An exposed phenylalanine, on a helix bordered by other nonpolar side chains, marks this site on a thiol-disulfide oxidoreductase from Bdellovibrionales. The binder is a helical miniprotein of 67 residues. Nothing here was measured: all structures and effects on binding are computed predictions.

Target: MEKPKSTSHSGITVYYDGLCQLCSREIAHYRKLEGAENIAFVDITSSGFDANTEGLDPHKIHKSLHVRDSEGQIFTGVEAFIVIWTQLRSLKKIVPFVSFAPVKKTLEAGYFLFAKIRPLLPRKKCSDSPYCKT

Starting binder: SEEEKERAREMLETLLELIAENKNGEFGPMAYFMAVHAAVVLALMSGDPELAREIAEEYIEDIRQQQ

Modelled complex:
Amino acid sequence: MEKPKSTSHSGITVYYDGLCQLCSREIAHYRKLEGAENIAFVDITSSGFDANTEGLDPHKIHKSLHVRDSEGQIFTGVEAFIVIWTQLRSLKKIVPFVSFAPVKKTLEAGYFLFAKIRPLLPRKKCSDSPYCKT
Amino acid sequence: SEEEKERAREMLETLLELIAENKNGEFGPMAYFMAVHAAVVLALMSGDPELAREIAEEYIEDIRQQQ
């Protein structure tokens, strides 16, 4: 089975970057868990994928994890992970803790702050590495 | 308040048990990181910054040993 189809059940759809090793490993792990049968996993790097047909912004789909719930609403980032975990029996248990407002806000702020700080990182440190590429 | 600190500590204790039960099996790398982050925040809210530091240090050591 190459991948589940988005219309096979009334669950959620996860749009992930199959060329990102970290993202692919996370998704591969989810596929093994109880509850994954309610999730359609869509690799946005596949030749058949078209963001416009899926109602998604082609420029944004590559920047973050996107999840469509059973009602068609789109979630990204930390919220996307929470939606996935609600479907997975073992990971559902941590949803209340990650959803707790001080925790969720600091996770979102950490991601936002890191994104703002990344351009300020010194190029000299990056250029000192034998495999650092701009 | 002392009520918020006690509630944060109770949540923390439950979360730490979940992490211990699942970090080597059903948690992926992202779930493990986010659960540890939640535990650090809860430890700080409980008024125990040394515990928060210990939780973070144990996580860092754990991921280093996986390499």
């Amino acid at each position: 089975m190459e991948k589940p189809k988005s219309t096979s059940h009334s669950g959620i759809t996860v749009y992930y970057d199959g060329l990102c090793q970290l993202c692919s490993r996370e998704i591969a792990h989810y596929r093994k868990l109880e509850g994954a049968e309610n999730i359609a996993f869509v690799d946005i790097t596949s030749s058949g994928f078209d963001a416009n047909t899926e109602g998604l912004d082609p420029h944004k789909i590559h920047k973050s994890l996107h999840v469509r719930d059973s009602e068609g609403q789109i979630f990204t980032g930390v919220e996307a992970f929470i939606v996935i975990w609600t479907q997975l029996r073992s990971l559902k248990k941590i949803v209340p803790f990650v959803s707790f407002a001080p925790v969720k806000k600091t996770l979102e702020a950490g991601y936002f702050l890191f994104a703002k700080i990344r351009p300020l990182l010194p190029r000299k440190k990056c250029s000192d590495s034998p495999y650092c590429k701009t | 308040s002392e009520e918020e600190k006690e509630r944060a500590r109770e949540m923390l204790e439950t979360l730490l048990e979940l992490i211990a039960e699942n970090k080597n099996g059903e948690f992926g790398p992202m779930a493990y990181f986010m659960a540890v982050h939640a535990a650090v925040v809860l430890a700080l809210m409980s008024g125990d910054p040394e515990l928060a530091r210990e939780i973070a240090e144990e996580y860092i050591e754990d991921i280093r040993q996986q390499q």

That phenylalanine is the target's F97, which meets M11, T14, L15 and L18 of the binder's first helix. The binder's second helix runs from the target's E26 past W85 to P102, and the loop before it lies against the target's H29 and L91. Each design makes one change to the parent sequence, the best one so far.

What follows from K to R at position 5? Predicted affinity stays about the same. Neither positively charged side chain makes lasting contact with the target from this spot in the first helix, so the parent sequence stands.

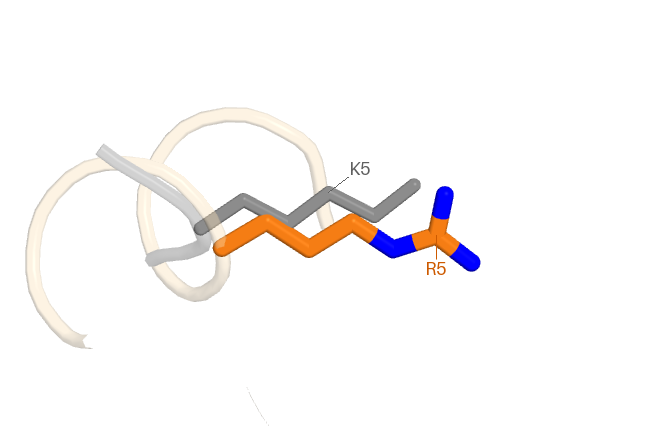
K to R at position 5, with the old side chain gray and the new one orange; target residues, blue in the close-ups, are too distant to appear. In every panel, a dashed line is a polar contact in that particular model; some don't hold up in repeat predictions, and the text doesn't count them.

How does H to Q at position 37 fare? It is an equally good predicted binder, and H stays. In the second helix, H37 hydrogen-bonds to the target's T106 and rests against T106 and L107. Glutamine touches both and bonds to the backbone of T106, apparently doing much the same job.

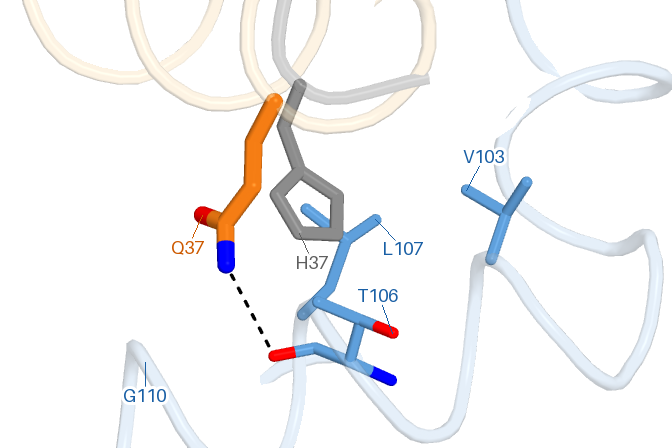
H to Q at position 37, with the target's V103, T106 and L107.

What about A to S at position 31? The modelled interface improves, and this becomes the parent sequence. Alanine, early in the second helix, touches the target's W85. Serine keeps that contact, reaches L91, and hydrogen-bonds to the target's E26 through both side chain and backbone. The backbones of binder G25 and F27 also bond to the target's H29. A small hydroxyl probably suits this border between nonpolar surface and an acidic group.

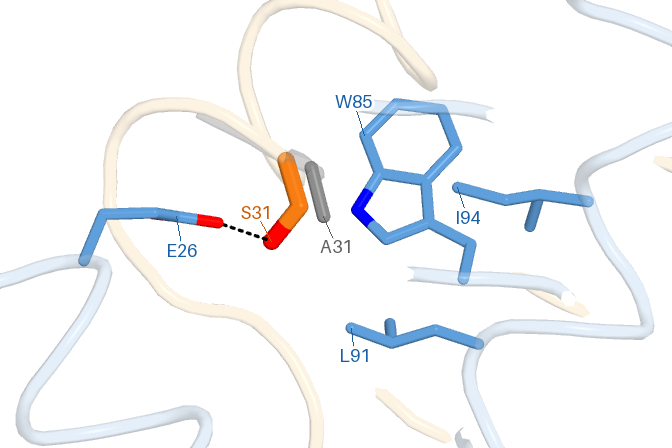
A to S at position 31, with the target's E26, W85, L91 and I94.

What does L to Q at position 18 do? Predicted binding is essentially unchanged, so L remains. Leucine, in the first helix, lies against the target's K93 and F97, whereas the polar glutamine keeps only K93. A new hydrogen bond from binder N22 to the target's S90 backbone may offset the loss.

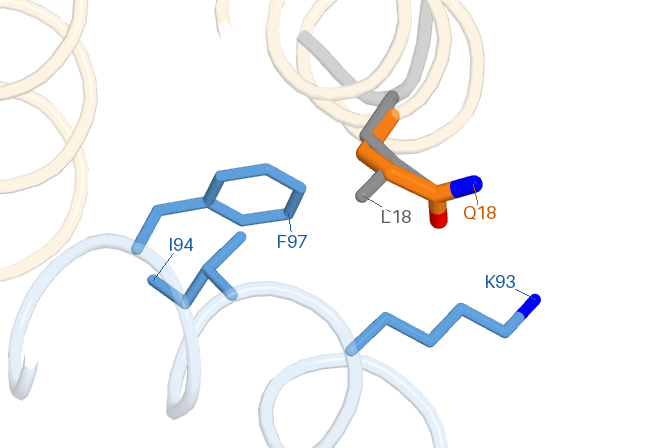
L to Q at position 18, with the target's K93, I94 and F97.

And G to S at position 28? Predicted affinity increases, and the new parent sequence carries both S28 and S31. The loop glycine only grazes the target's E26 and H29. Serine hydrogen-bonds to that E26, bonds through its backbone to H29, and nestles against H29 and Y30. Binder G25 and F27 lose their bonds to H29, but M30 and M34 gain contact with the target's W85 and V98, respectively. Giving the target's acid a well-placed hydroxyl partner is a likely reason for the gain.

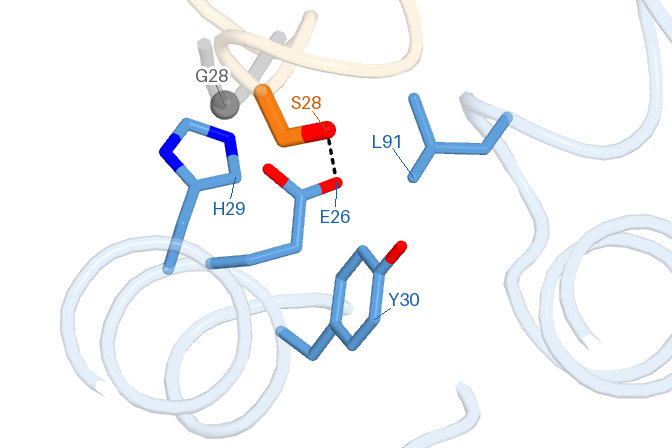
G to S at position 28, with the target's E26, H29, Y30 and L91.

Where does L to I at position 18 lead? The modelled interface is about as good as before, and the change is dropped. Isoleucine meets the target's K93 and F97 as leucine does, suggesting that the branching of the side chain matters little here.

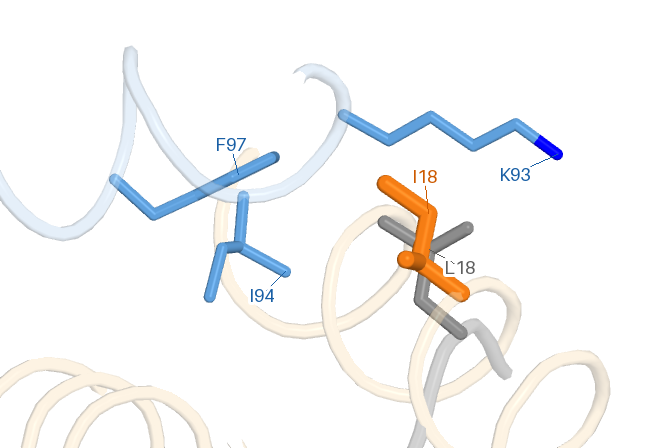
L to I at position 18, with the target's K93, I94 and F97.

What comes of A to T at position 56? Predicted affinity holds level, and A is retained. Neither residue has a steady contact with the target from this position in the third helix.

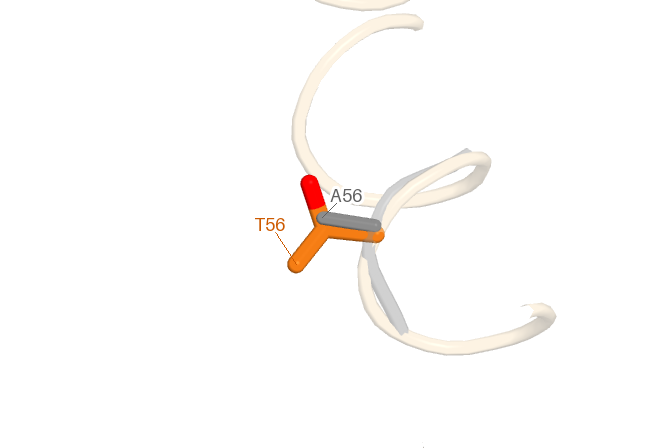
A to T at position 56, with no target residue near enough to draw.

How about E to L at position 26? This is a poorer predicted binder and is set aside. The binder's loop glutamate touches the target's L33 and S90, while its backbone bonds to H29. Leucine preserves the backbone bond and the S90 contact but loses L33, and binder M30 parts from the target's W85. A longer, polar side chain may fit this partly polar rim better.

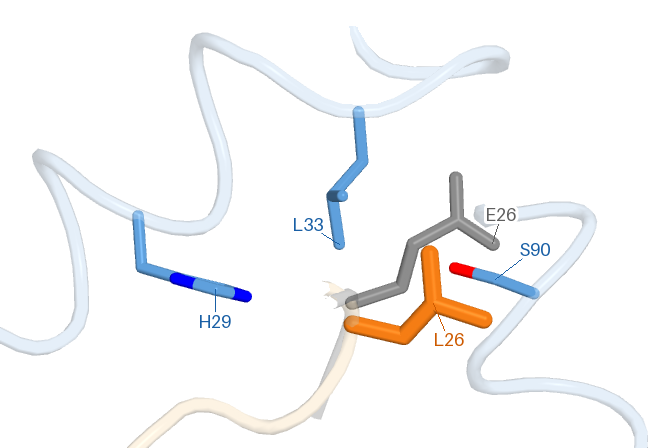
E to L at binder position 26, with the target's H29, L33 and S90.

What happens with F to L at position 27? Predicted binding barely moves, so F stays. The loop phenylalanine rests on the target's L91 and I94, while leucine merely brushes H29 and L91. Binder A35 gains contact with I94, which may compensate, though the contacts do not fully explain the tolerance.

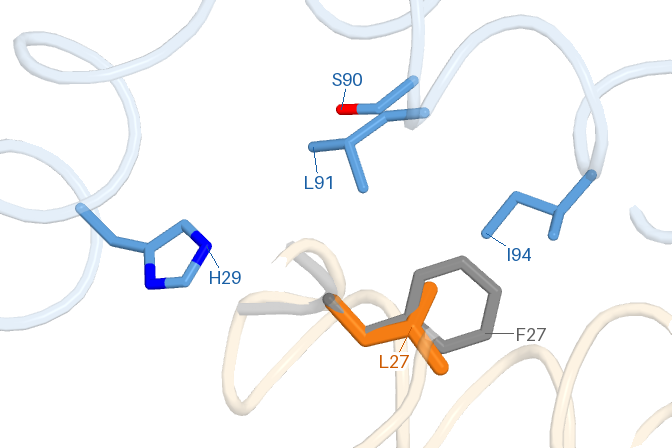
F to L at position 27, with the target's H29, S90, L91 and I94.

What is the effect of H to M at position 37? The complex is predicted to be about as stable, and the parent sequence is unaltered. Methionine keeps the target's L107 but gives up histidine's contact and hydrogen bond with T106, which binder V41 now touches. That bond therefore seems dispensable.

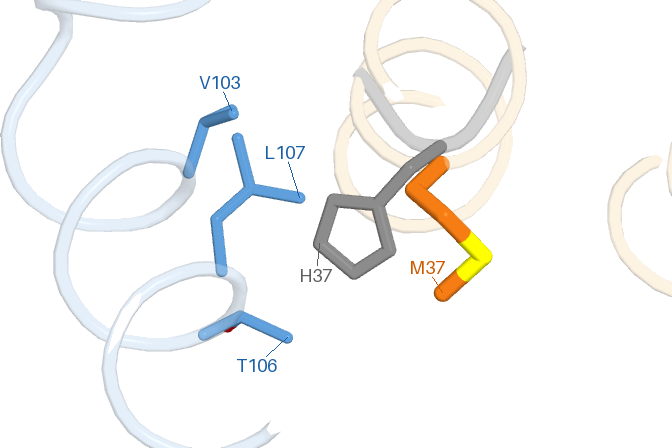
H to M at position 37, with the target's V103, T106 and L107.

How does L to M at position 18 compare? It makes no clear difference to predicted affinity and is not adopted. Flexible methionine covers the target's K93 and F97 just as leucine does. With Q and I also tolerated, this looks like a permissive edge of the interface.

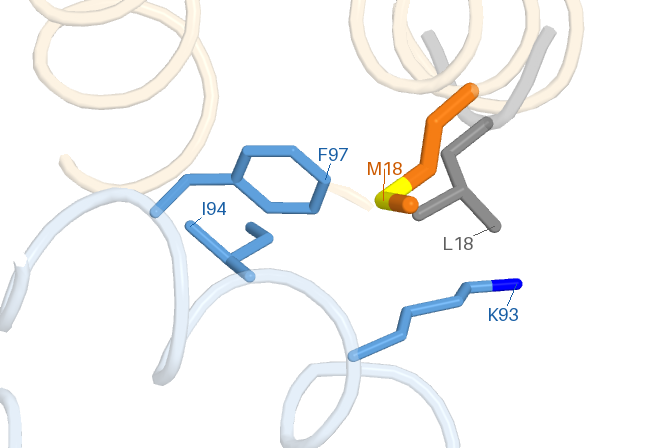
L to M at position 18, with the target's K93, I94 and F97.

And V to I at position 41? The modelled interface neither improves nor deteriorates, so V is kept. Valine, in the second helix, sits against the target's P102 and V103. Isoleucine's extra carbon also reaches T106, evidently adding little.

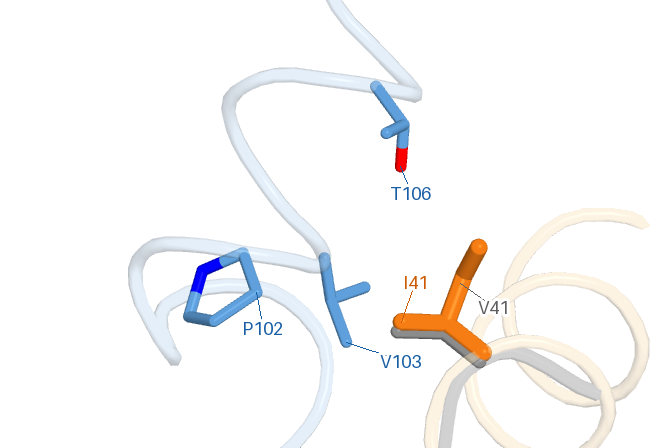
V to I at position 41, with the target's P102, V103 and T106.

What results from M to K at position 30? The change is predicted to impair binding and is discarded. Methionine, near the start of the second helix, lies against the target's E26, F81 and W85. Lysine keeps the backbone bond to that glutamate and still touches it and F81, but loses W85 and gains no salt bridge. Placing a charge in this largely aromatic hollow is probably costly.

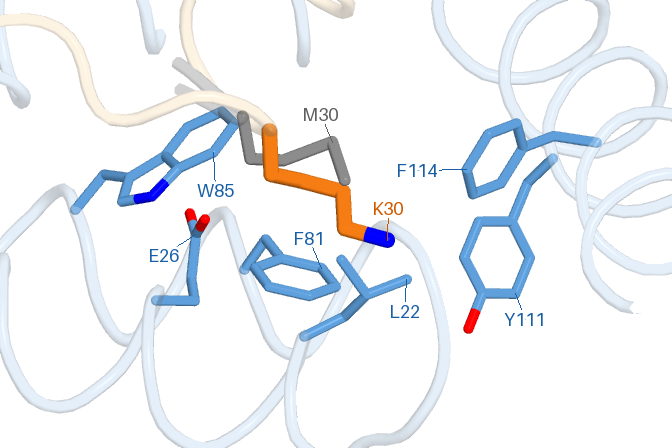
M to K at position 30, with target residues including E26, F81 and W85.

What about F to V at position 27? Predicted affinity decreases, and F remains. Valine loses phenylalanine's contacts with the target's L91 and I94 and only skims H29. Binder E26 and M30 also lose the target's S90 and W85, respectively. Since leucine is tolerated, valine may be too short, or its branching next to the backbone may disturb the loop.

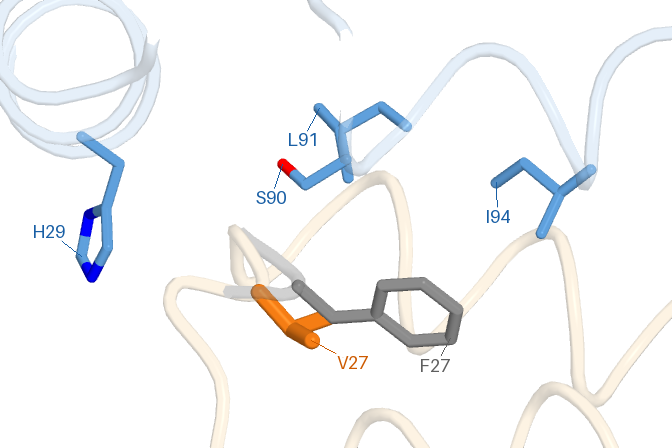
F to V at position 27, with the target's H29, S90, L91 and I94.

How does A to K at position 35 turn out? It is predicted to destabilize the complex greatly and is not carried forward. Alanine, in the second helix, hardly reaches the target's I94. Lysine presses against it, while binder E26 loses the target's L33 and S90, and F27 loses L91. A long, charged side chain on this nonpolar surface probably displaces the neighbouring loop.

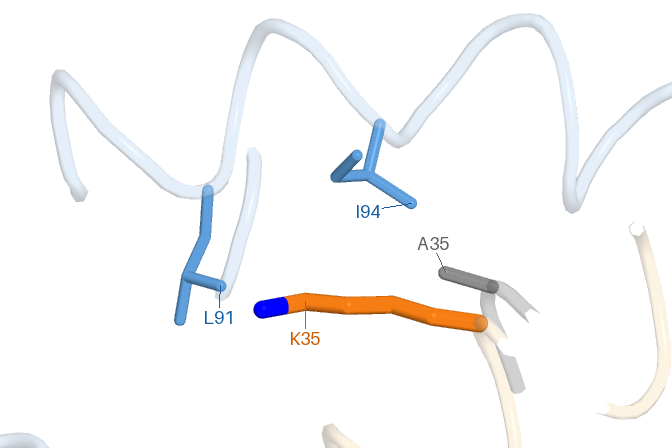
A to K at position 35, with the target's L91 and I94.

What does H to P at position 37 bring? The modelled interface deteriorates sharply, so H stays. Proline loses the target's T106 and scarcely meets L107, and binder F27, S31 and M34 lose contacts farther away. Methionine manages without the T106 bond, so the likelier cause is distortion of the helix by proline, which lacks a backbone NH.

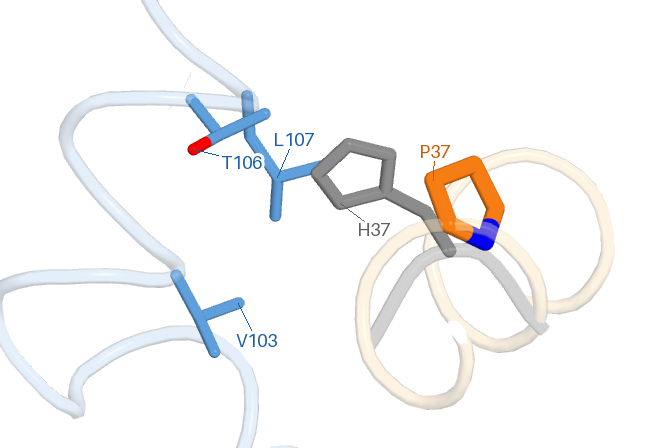
H to P at position 37, with the target's V103, T106 and L107.

The best design overall combines A to S at position 31 with G to S at position 28, and is a better predicted binder than the start.

Final binder: SEEEKERAREMLETLLELIAENKNGEFSPMSYFMAVHAAVVLALMSGDPELAREIAEEYIEDIRQQQ

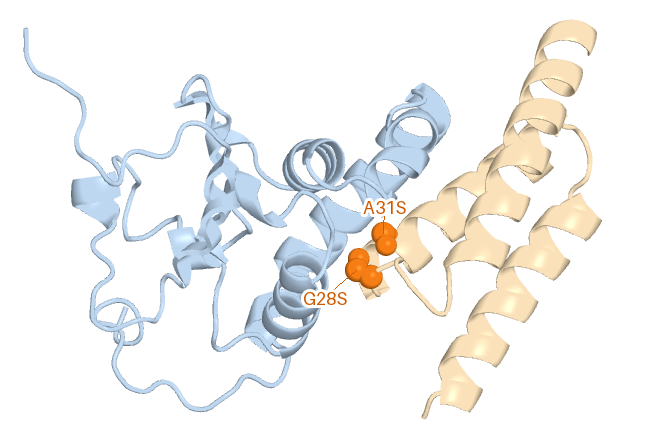
The final complex, with the target pale blue, the binder pale orange and the changed side chains as orange spheres.

What, then, does this target want? The predictions favor a nonpolar face with small hydroxyl groups at one end. Binder M11, T14 and L15 cover the target's F97, while M34, A38, L42 and M45 follow the hydrophobic strip from W85 to P102, although none of these was varied. Serine is favored at positions 28 and 31, beside the target's E26 and H29. In the final model S28 bonds to that glutamate, and S31 rests against W85 and L91.

The predictions also favor glutamate over leucine at binder position 26, a sizeable hydrophobic residue such as F or L at 27, methionine at 30 and a small residue at 35. Position 37 accepts helix-compatible H, Q or M, and positions 18 and 41 allow some latitude. They argue against valine at 27, lysine at 30 and, most strongly, lysine at 35 or proline at 37.